Mutations in a minibinder against a Pedobacter short chain dehydrogenase

The target is a short chain dehydrogenase from Pedobacter.

Target sequence: MTLEKNTLAVVLNGSSLQGITAAKNLIHQYNRVLLVGHDRTELKAAMTEIAKQCPADKILYVEADLTRKSELAKLICLVKDKFGGADYVENCMQIEDATALAAFQTALKAFEEAALNSLQLA

Starting binder sequence: HFKFRNTGGSPAVQKASKKFQKLVKRLRKLARKLGSKKAEERLEKLAREHGYELLELSAEAAKN

In silico complex, binder last:
């Protein structure tokens, strides 16, 4: 693997069954896959399982408790600083529906407005 | 091209996150038709920052 094309997929709750399943597909689409979870032992086991299907250097992990804002901010900084940003994010954490739906709808509207304004300036 | 997907929530949550993918796909097509590489680059940056925002919102919603 070369660092010249540094595409990155990030899998939240990456040591879960859903996370491992997602990662096994993503290793065929991205240069590296980063697993994020709160248990190092589970993350190492997940890496070993996925590495049966790809070179071991394609799979990375970070231990982080994403329910803590400081650890989430640190993860985002790490992704930006070490990898130049994520190209794909797959969230396998369980999500409370009402909170998530309202927040996603608000964020999507803001994104659409910003994007359309940017295209109009072109 | 940046992508974001929720697989840990209900079908409704997953569908909501797919709306982002569909919107970005349409916007990329529009940006290419406009012929402005600067617009394409800005769109990609905006999409990536939106993805980080979705990540933050997903983590906050998971704190139940």
């Amino acid at each position: 693997m070369t660092l010249e094309k540094n595409t990155l997929a990030v899998v939240l709750n990456g040591s879960s069954l859903q996370g491992i399943t997602a990662a096994k597909n993503l290793i065929h689409q991205y240069n590296r896959v980063l697993l994020v979870g709160h248990d190092r032992t589970e993350l190492k086991a997940a890496m070993t399982e996925i590495a049966k299907q790809c070179p071991a250097d394609k799979i990375l992990y970070v231990e982080a408790d994403l329910t803590r804002k400081s650890e989430l901010a640190k993860l985002i900084c790490l992704v930006k600083d070490k990898f130049g940003g994520a190209d794909y994010v797959e969230n396998c954490m369980q999500i409370e529906d009402a909170t998530a739906l309202a927040a996603f709808q608000t964020a999507l509207k803001a994104f659409e407005e910003a994007a359309l304004n940017s295209l109009q300036l072109a | 091209h940046f992508k974001f997907r929720n697989t840990g929530g209900s079908p409704a949550v997953q569908k909501a996150s797919k709306k982002f993918q569909k919107l970005v796909k349409r916007l990329r097509k529009l940006a290419r038709k406009l012929g402005s590489k600067k617009a394409e680059e800005r769109l990609e940056k905006l999409a990536r920052e939106h993805g980080y925002e979705l990540l933050e919102l997903s983590a906050e919603a998971a704190k139940n």

All structures here are models, and every statement about binding is a prediction drawn from a modeled interface, not a measurement.

(1) The first design applies V24->M + A59->F to the starting binder, which serves as the current lead, and computed binding goes down sharply. Position 24, in the binder's first helix, touches target F111 as either valine or methionine. In the second helix, A59 rests against target L66, whereas phenylalanine meets target L72 and M93 instead. The ring may be too large for the space alanine occupies, but the effects of the two mutations cannot be separated.

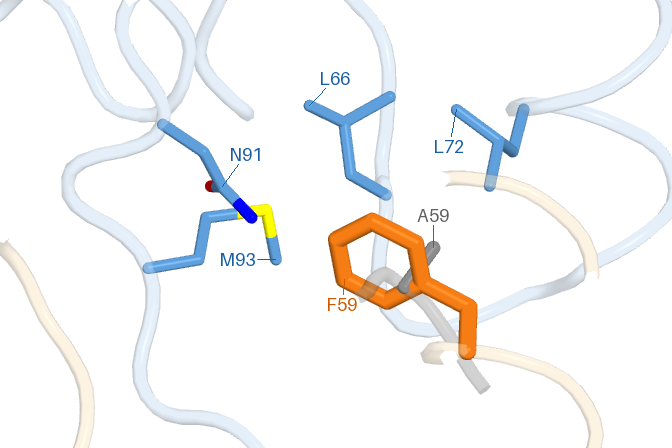
Binder A59->F near target L66, L72, N91 and M93, with the old side chain in gray, the new one in orange and the target's residues in blue. These views use one predicted model apiece and draw its polar contacts as dashes; the description keeps to bonds found in a majority of the models.

(2) With A39->S + R48->Q, both in the second helix, the design ranks far worse than the current lead. Position 39 only grazes target L119 and A122, before and after. Binder R48 forms a salt bridge with target D87 and a hydrogen bond to the backbone of target A86; the shorter, neutral glutamine keeps neither and just brushes A86. Binder F2 also loses touch with D87. The missing arginine is the likelier cause, although it is not tested alone.

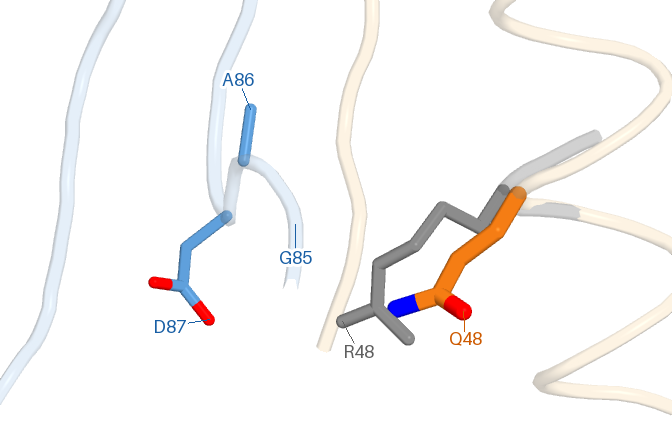
Binder R48->Q beside target G85, A86 and D87.

(3) L30->F underperforms by a wide margin in silico. The leucine lies late in the first helix, against target L119, and with phenylalanine the binder can no longer be placed reliably on the target. Both side chains are hydrophobic, so the difficulty may be one of shape, with a broad, rigid ring fitting poorly here.

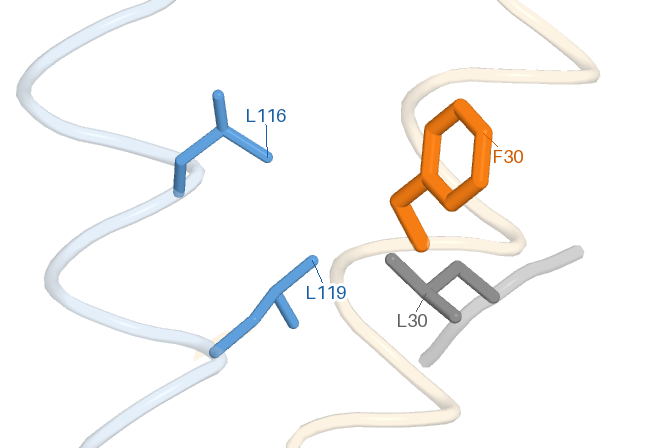
Binder L30->F near target L116 and L119, with the variant overlaid on the earlier design's pose.

(4) Computed binding goes down steeply for F4->I + H50->N. In the current lead, F4 on the binder's strand covers target V89, and H50 in the second helix lies against target A107 and F111. The variant has no dependable pose from which to read new contacts. Each mutation replaces a flat ring with a smaller side chain, so either could leave nonpolar target surface poorly covered.

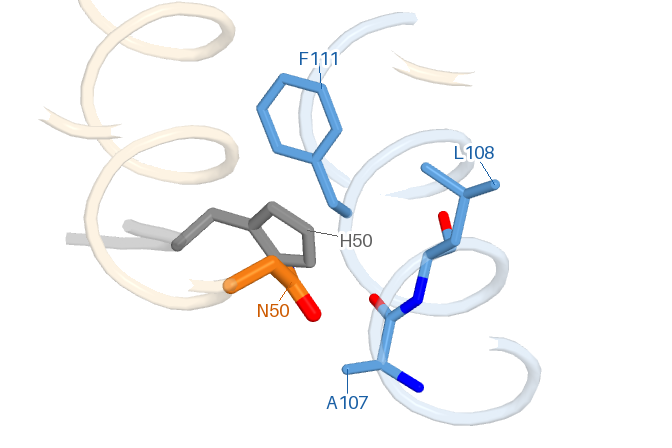
Binder H50->N near target A107, L108 and F111, with the variant overlaid on the earlier design's pose.

(5) The design carrying L57->G ranks far worse. L57 reaches from the second helix to target A103 and F104, and without it the modeled position of the binder becomes uncertain. Glycine offers no side chain to this hydrophobic patch and also tends to destabilize helices; both effects plausibly contribute.

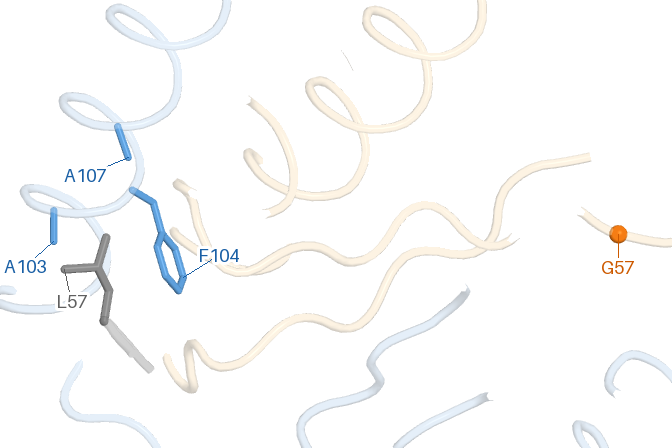
Binder L57->G near target A103, F104 and A107, with the variant overlaid on the earlier design's pose.

(6) R42->Y sends computed binding far down. From the second helix, R42 hydrogen bonds to target S118, near the end of the target's last helix. The tyrosine variant yields no trustworthy arrangement of the complex. Tyrosine can also donate a hydrogen bond, but its stiff ring probably cannot reproduce the reach and angle of arginine.

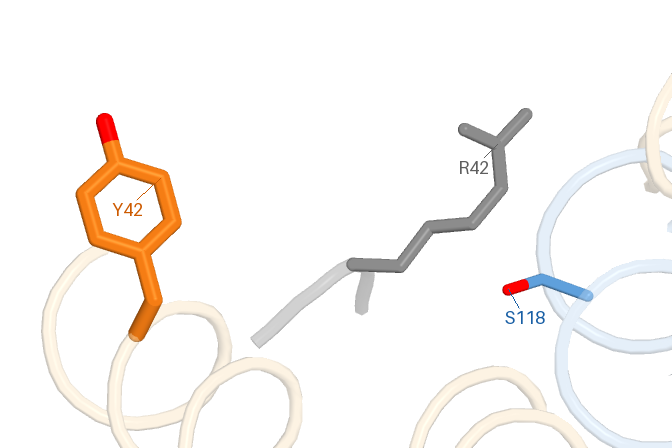
Binder R42->Y near target S118, with the variant overlaid on the earlier design's pose.

(7) A16->F + L46->M outperforms the current lead in silico. In the first helix, A16 hardly reaches target L101 and F104, while phenylalanine lies against target F104, Q105 and L108. In the second helix, L46 contacts target F111 and A115; methionine gives up F111, keeps A115 and adds A114 and S118. Binder L27 also gains target A115 and binder R48 gains target G85, though binder A47 loses F111. Fuller coverage of the target's last helix is a reasonable explanation, but neither mutation can be credited alone. Both are carried forward in the new lead.

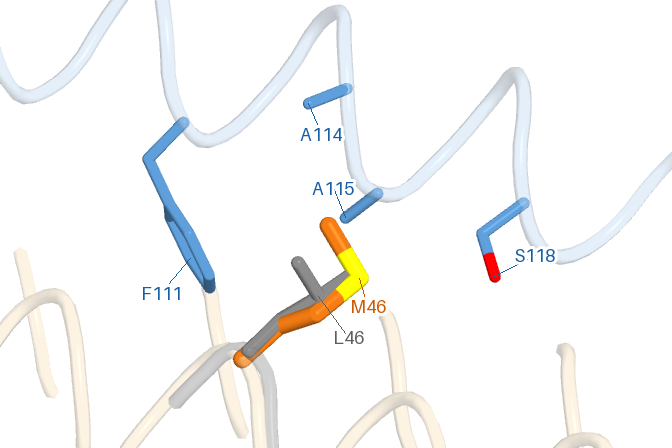
Binder L46->M among target F111, A114, A115 and S118.

(8) With L30->K, computed binding goes up. The leucine touches target L119, and lysine retains that contact while extending to target L116. Its flexible hydrocarbon chain can presumably lie along these leucines and leave the charged tip in solvent, an option the phenylalanine of design 3 lacks. Distant contacts shift too: binder R5, T7 and L55 pick up target E90, C92 and N91, respectively, while T7 loses a hydrogen bond to the N91 backbone. This design becomes the current lead, retaining F16 and M46.

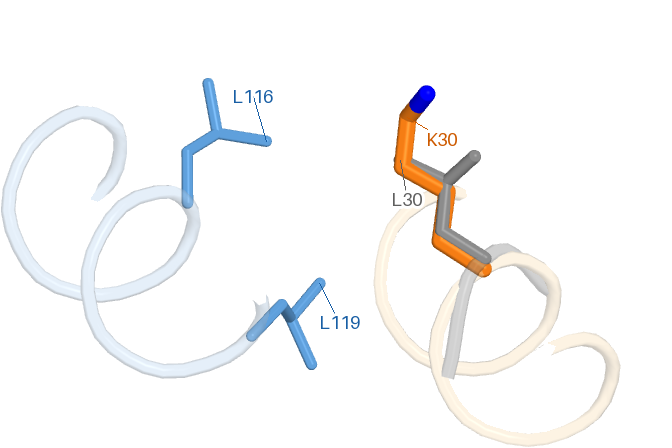
Binder L30->K beside target L116 and L119.

(9) L27->F ranks far worse than the current lead. In the first helix, L27 sits against target F111, A115 and L116. Phenylalanine keeps the latter two and reaches target E112 and L119, but leaves F111. Binder K30 also loses target L116, and binder H50 loses target L108. The larger ring appears to disturb a well-fitted hydrophobic cluster, and its new contacts do not compensate.

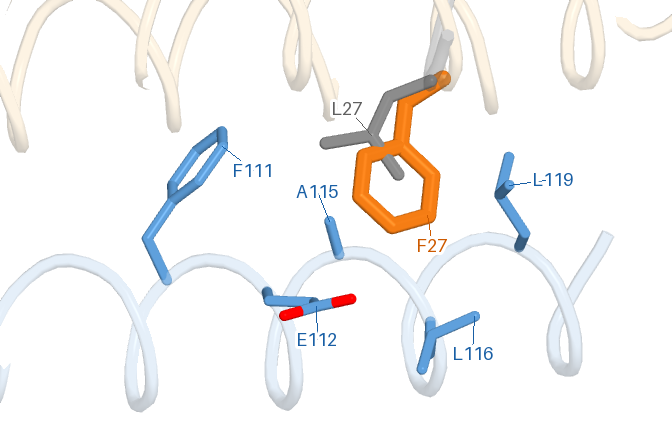
Binder L27->F among target F111, E112, A115, L116 and L119.

(10) The pair L23->Y + A61->V underperforms heavily in silico. L23, in the first helix, contacts target L108, F111 and E112, of which tyrosine keeps only E112. Position 61, at the end of the second helix, touches target A100 with either side chain. Binder K19 picks up L108, while binder T7 loses target Q18 and C92. The tyrosine's withdrawal from the hydrophobic residues is a plausible cause, though valine, which suits helices less well than alanine, may share responsibility.

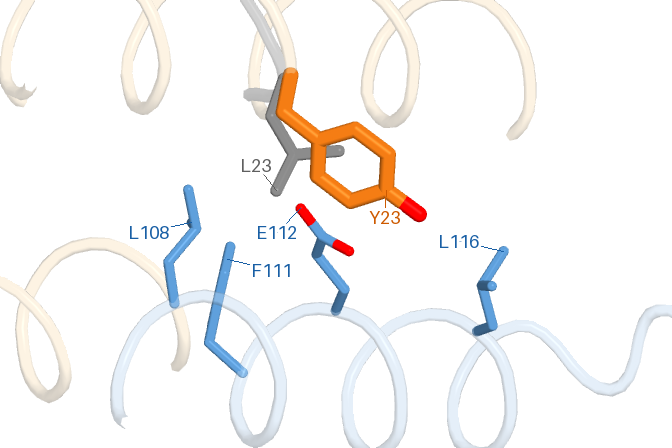
Binder L23->Y near target L108, F111, E112 and L116.

(11) For T7->A + L55->E, computed binding goes down a long way. T7, in the loop after the binder's strand, hydrogen bonds to target E90, pairs its backbone with target N91, and touches target Q18 and C92. L55, in the second helix, lies against target L12, V89 and N91. The variant cannot be positioned with any certainty. Alanine removes the threonine hydroxyl, and glutamate brings a charge to a largely nonpolar site; either could be costly.

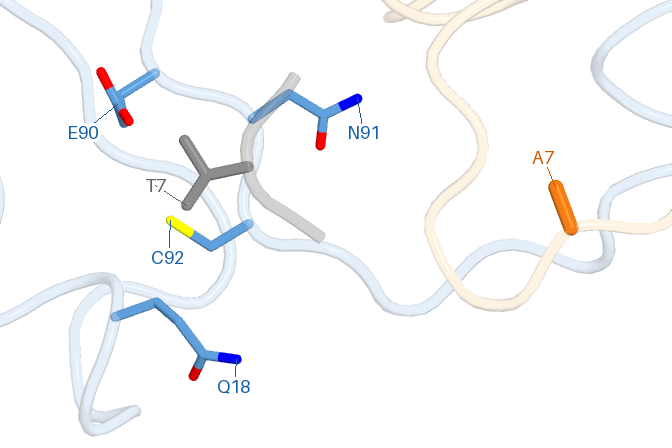
Binder T7->A near target Q18, E90, N91 and C92, with the variant overlaid on the earlier design's pose.

(12) The design with Y52->F ranks far worse. Y52, in the second helix, rests on target I76 and K80 and hydrogen bonds to the backbone of target A86. Phenylalanine keeps only I76, and binder F2 and R48 lose target A86 and G85, respectively. Because the mutation removes nothing but a hydroxyl, that group probably anchors the ring and helps hold this part of the binder against the target loop.

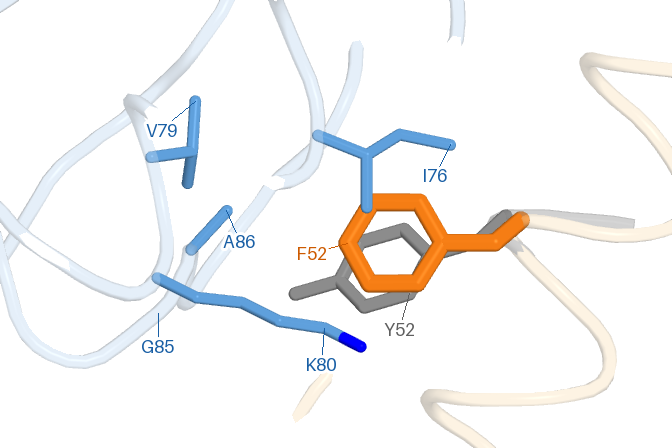
Binder Y52->F near target I76, V79, K80, G85 and A86.

(13) Computed binding goes down with L23->M, though less than in design 10. Methionine touches the same target residues as leucine, L108, F111 and E112, so the local contacts do not explain the result. Farther away, binder T7 loses target Q18 and C92, and binder S58 loses target M93. Taken with the tyrosine variant, this suggests that leucine's compact, branched shape suits the site.

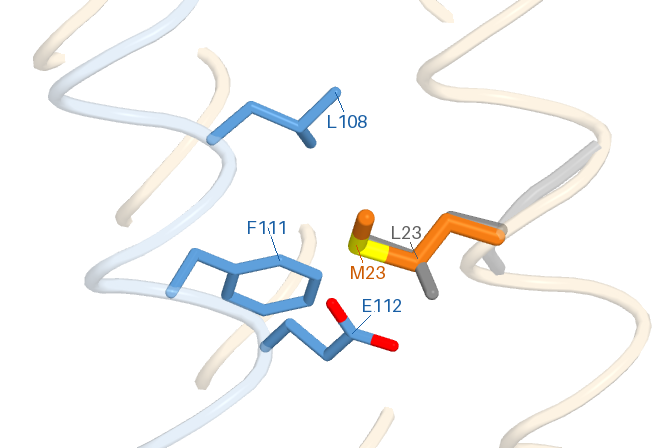
Binder L23->M beside target L108, F111 and E112.

(14) K19->Y + L55->S falls far below the current lead in the computed ranking. K19, in the first helix, makes only glancing contact with target L108, whereas L55 is seated against target L12, V89 and N91. No convincing pose emerges for the variant. Serine is too small and polar to replace that packing, and design 11 also loses its pose with a polar residue here. A need for a hydrophobic residue at 55 fits both results, although each involves a second mutation.

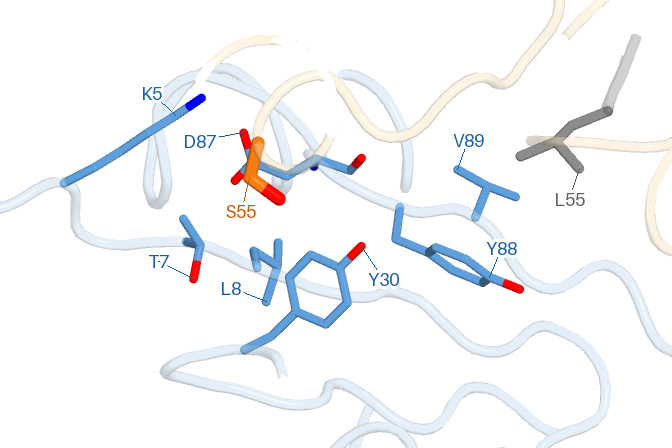
Binder L55->S, with the variant overlaid on the earlier design's pose and target residues including Y30, D87, Y88 and V89 drawn.

(15) A61->M + K63->L underperforms the current lead in silico. A61 touches target A100; methionine adds target T99 and A103 and a backbone hydrogen bond with target E96. In the binder's terminal loop, K63 contacts target T67, while leucine moves to target Q94 and I95 and bonds to Q94 through the backbone. The contacts become more extensive and do not account for the decline. Rearranging the binder's tail may carry a cost of its own.

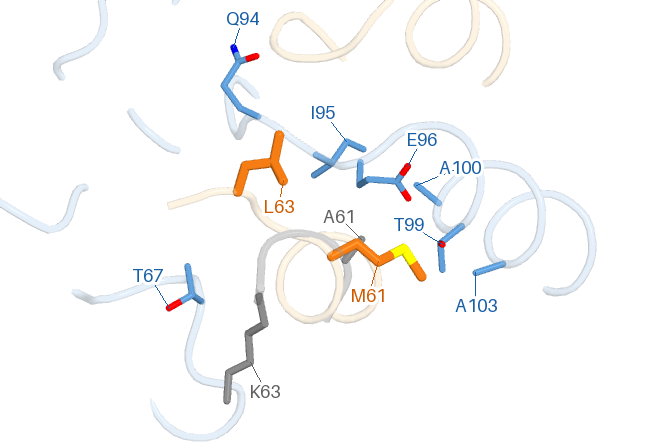
Binder A61->M + K63->L near target T67, Q94, I95, E96, T99, A100 and A103.

(16) With A59->L, the design ranks far worse. In the current lead, A59 only skims target L66, T67, L72 and M93, and leucine makes firmer contact with all but T67. The strand region shifts as well: binder R5 trades target E90 for Y88, and binder T7 loses target Q18 and C92 while regaining a hydrogen bond to the target N91 backbone. Together with the phenylalanine of design 1, this suggests that the apparent gap has little room for a large side chain.

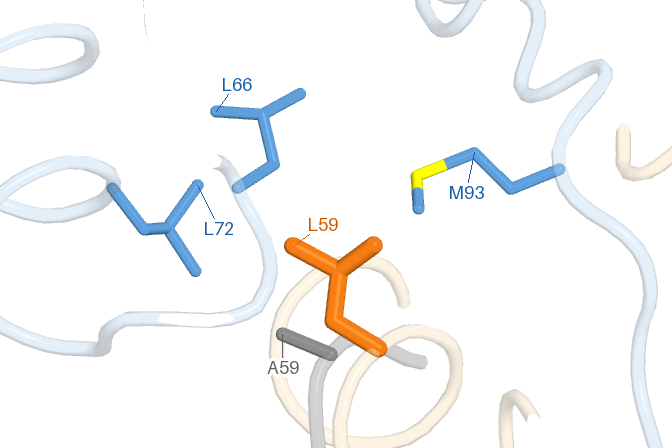
Binder A59->L beside target L66, L72 and M93.

(17) R5->M brings computed binding down sharply. R5, on the binder's strand, forms backbone hydrogen bonds with target V89 and N91 and lies against target E90. Methionine holds no consistent contact with the target, and binder T7 and F16 lose contacts too. Since methionine offers the same backbone groups, the arginine side chain probably helps set the strand in place, perhaps through attraction to the acidic E90.

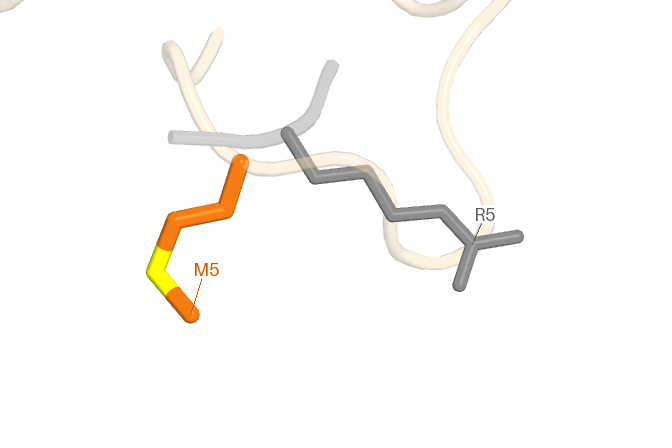
Binder R5->M, with the old binder overlaid on the new pose and no target residue close enough to be drawn.

The best design overall is design 8, which carries A16->F + L30->K + L46->M. It ranks far better than the starting binder, and its interface is predicted with confidence.

Final binder sequence: HFKFRNTGGSPAVQKFSKKFQKLVKRLRKKARKLGSKKAEERLEKMAREHGYELLELSAEAAKN

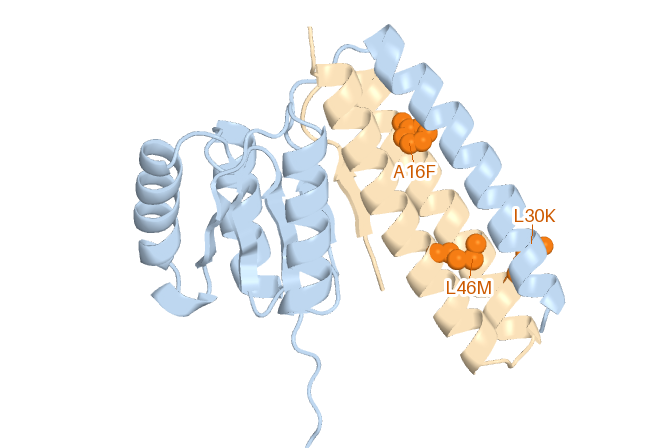
The whole final complex, with the target in pale blue, the binder in pale orange and the side chains that differ from the start as orange spheres.

The predictions favor a binder that pairs a strand with target D87 to N91 and lays two helices against the target's hydrophobic surface. In the strand region, they favor arginine at binder position 5 and, less certainly, F4 and T7, which change only in paired mutations. Polar anchors appear to need particular groups: the hydroxyl of binder Y52 for the target A86 backbone, arginine at 42 for target S118, and probably arginine at 48 for target D87.

Along the target's last helix, from A103 to L119, the models prefer leucine at binder positions 23, 27 and 57, a flexible lysine at 30, and the combination of phenylalanine at 16 with methionine at 46. Binder position 55 probably needs a hydrophobic side chain for target L12 and V89, and position 59 does best as a small alanine. The predictions disfavor aromatic rings at binder positions 23, 27, 30 and 42, bulk at 59, glycine at 57 and polar residues at 55. Added contacts help in these models only some of the time, apparently when the existing fit can accommodate them.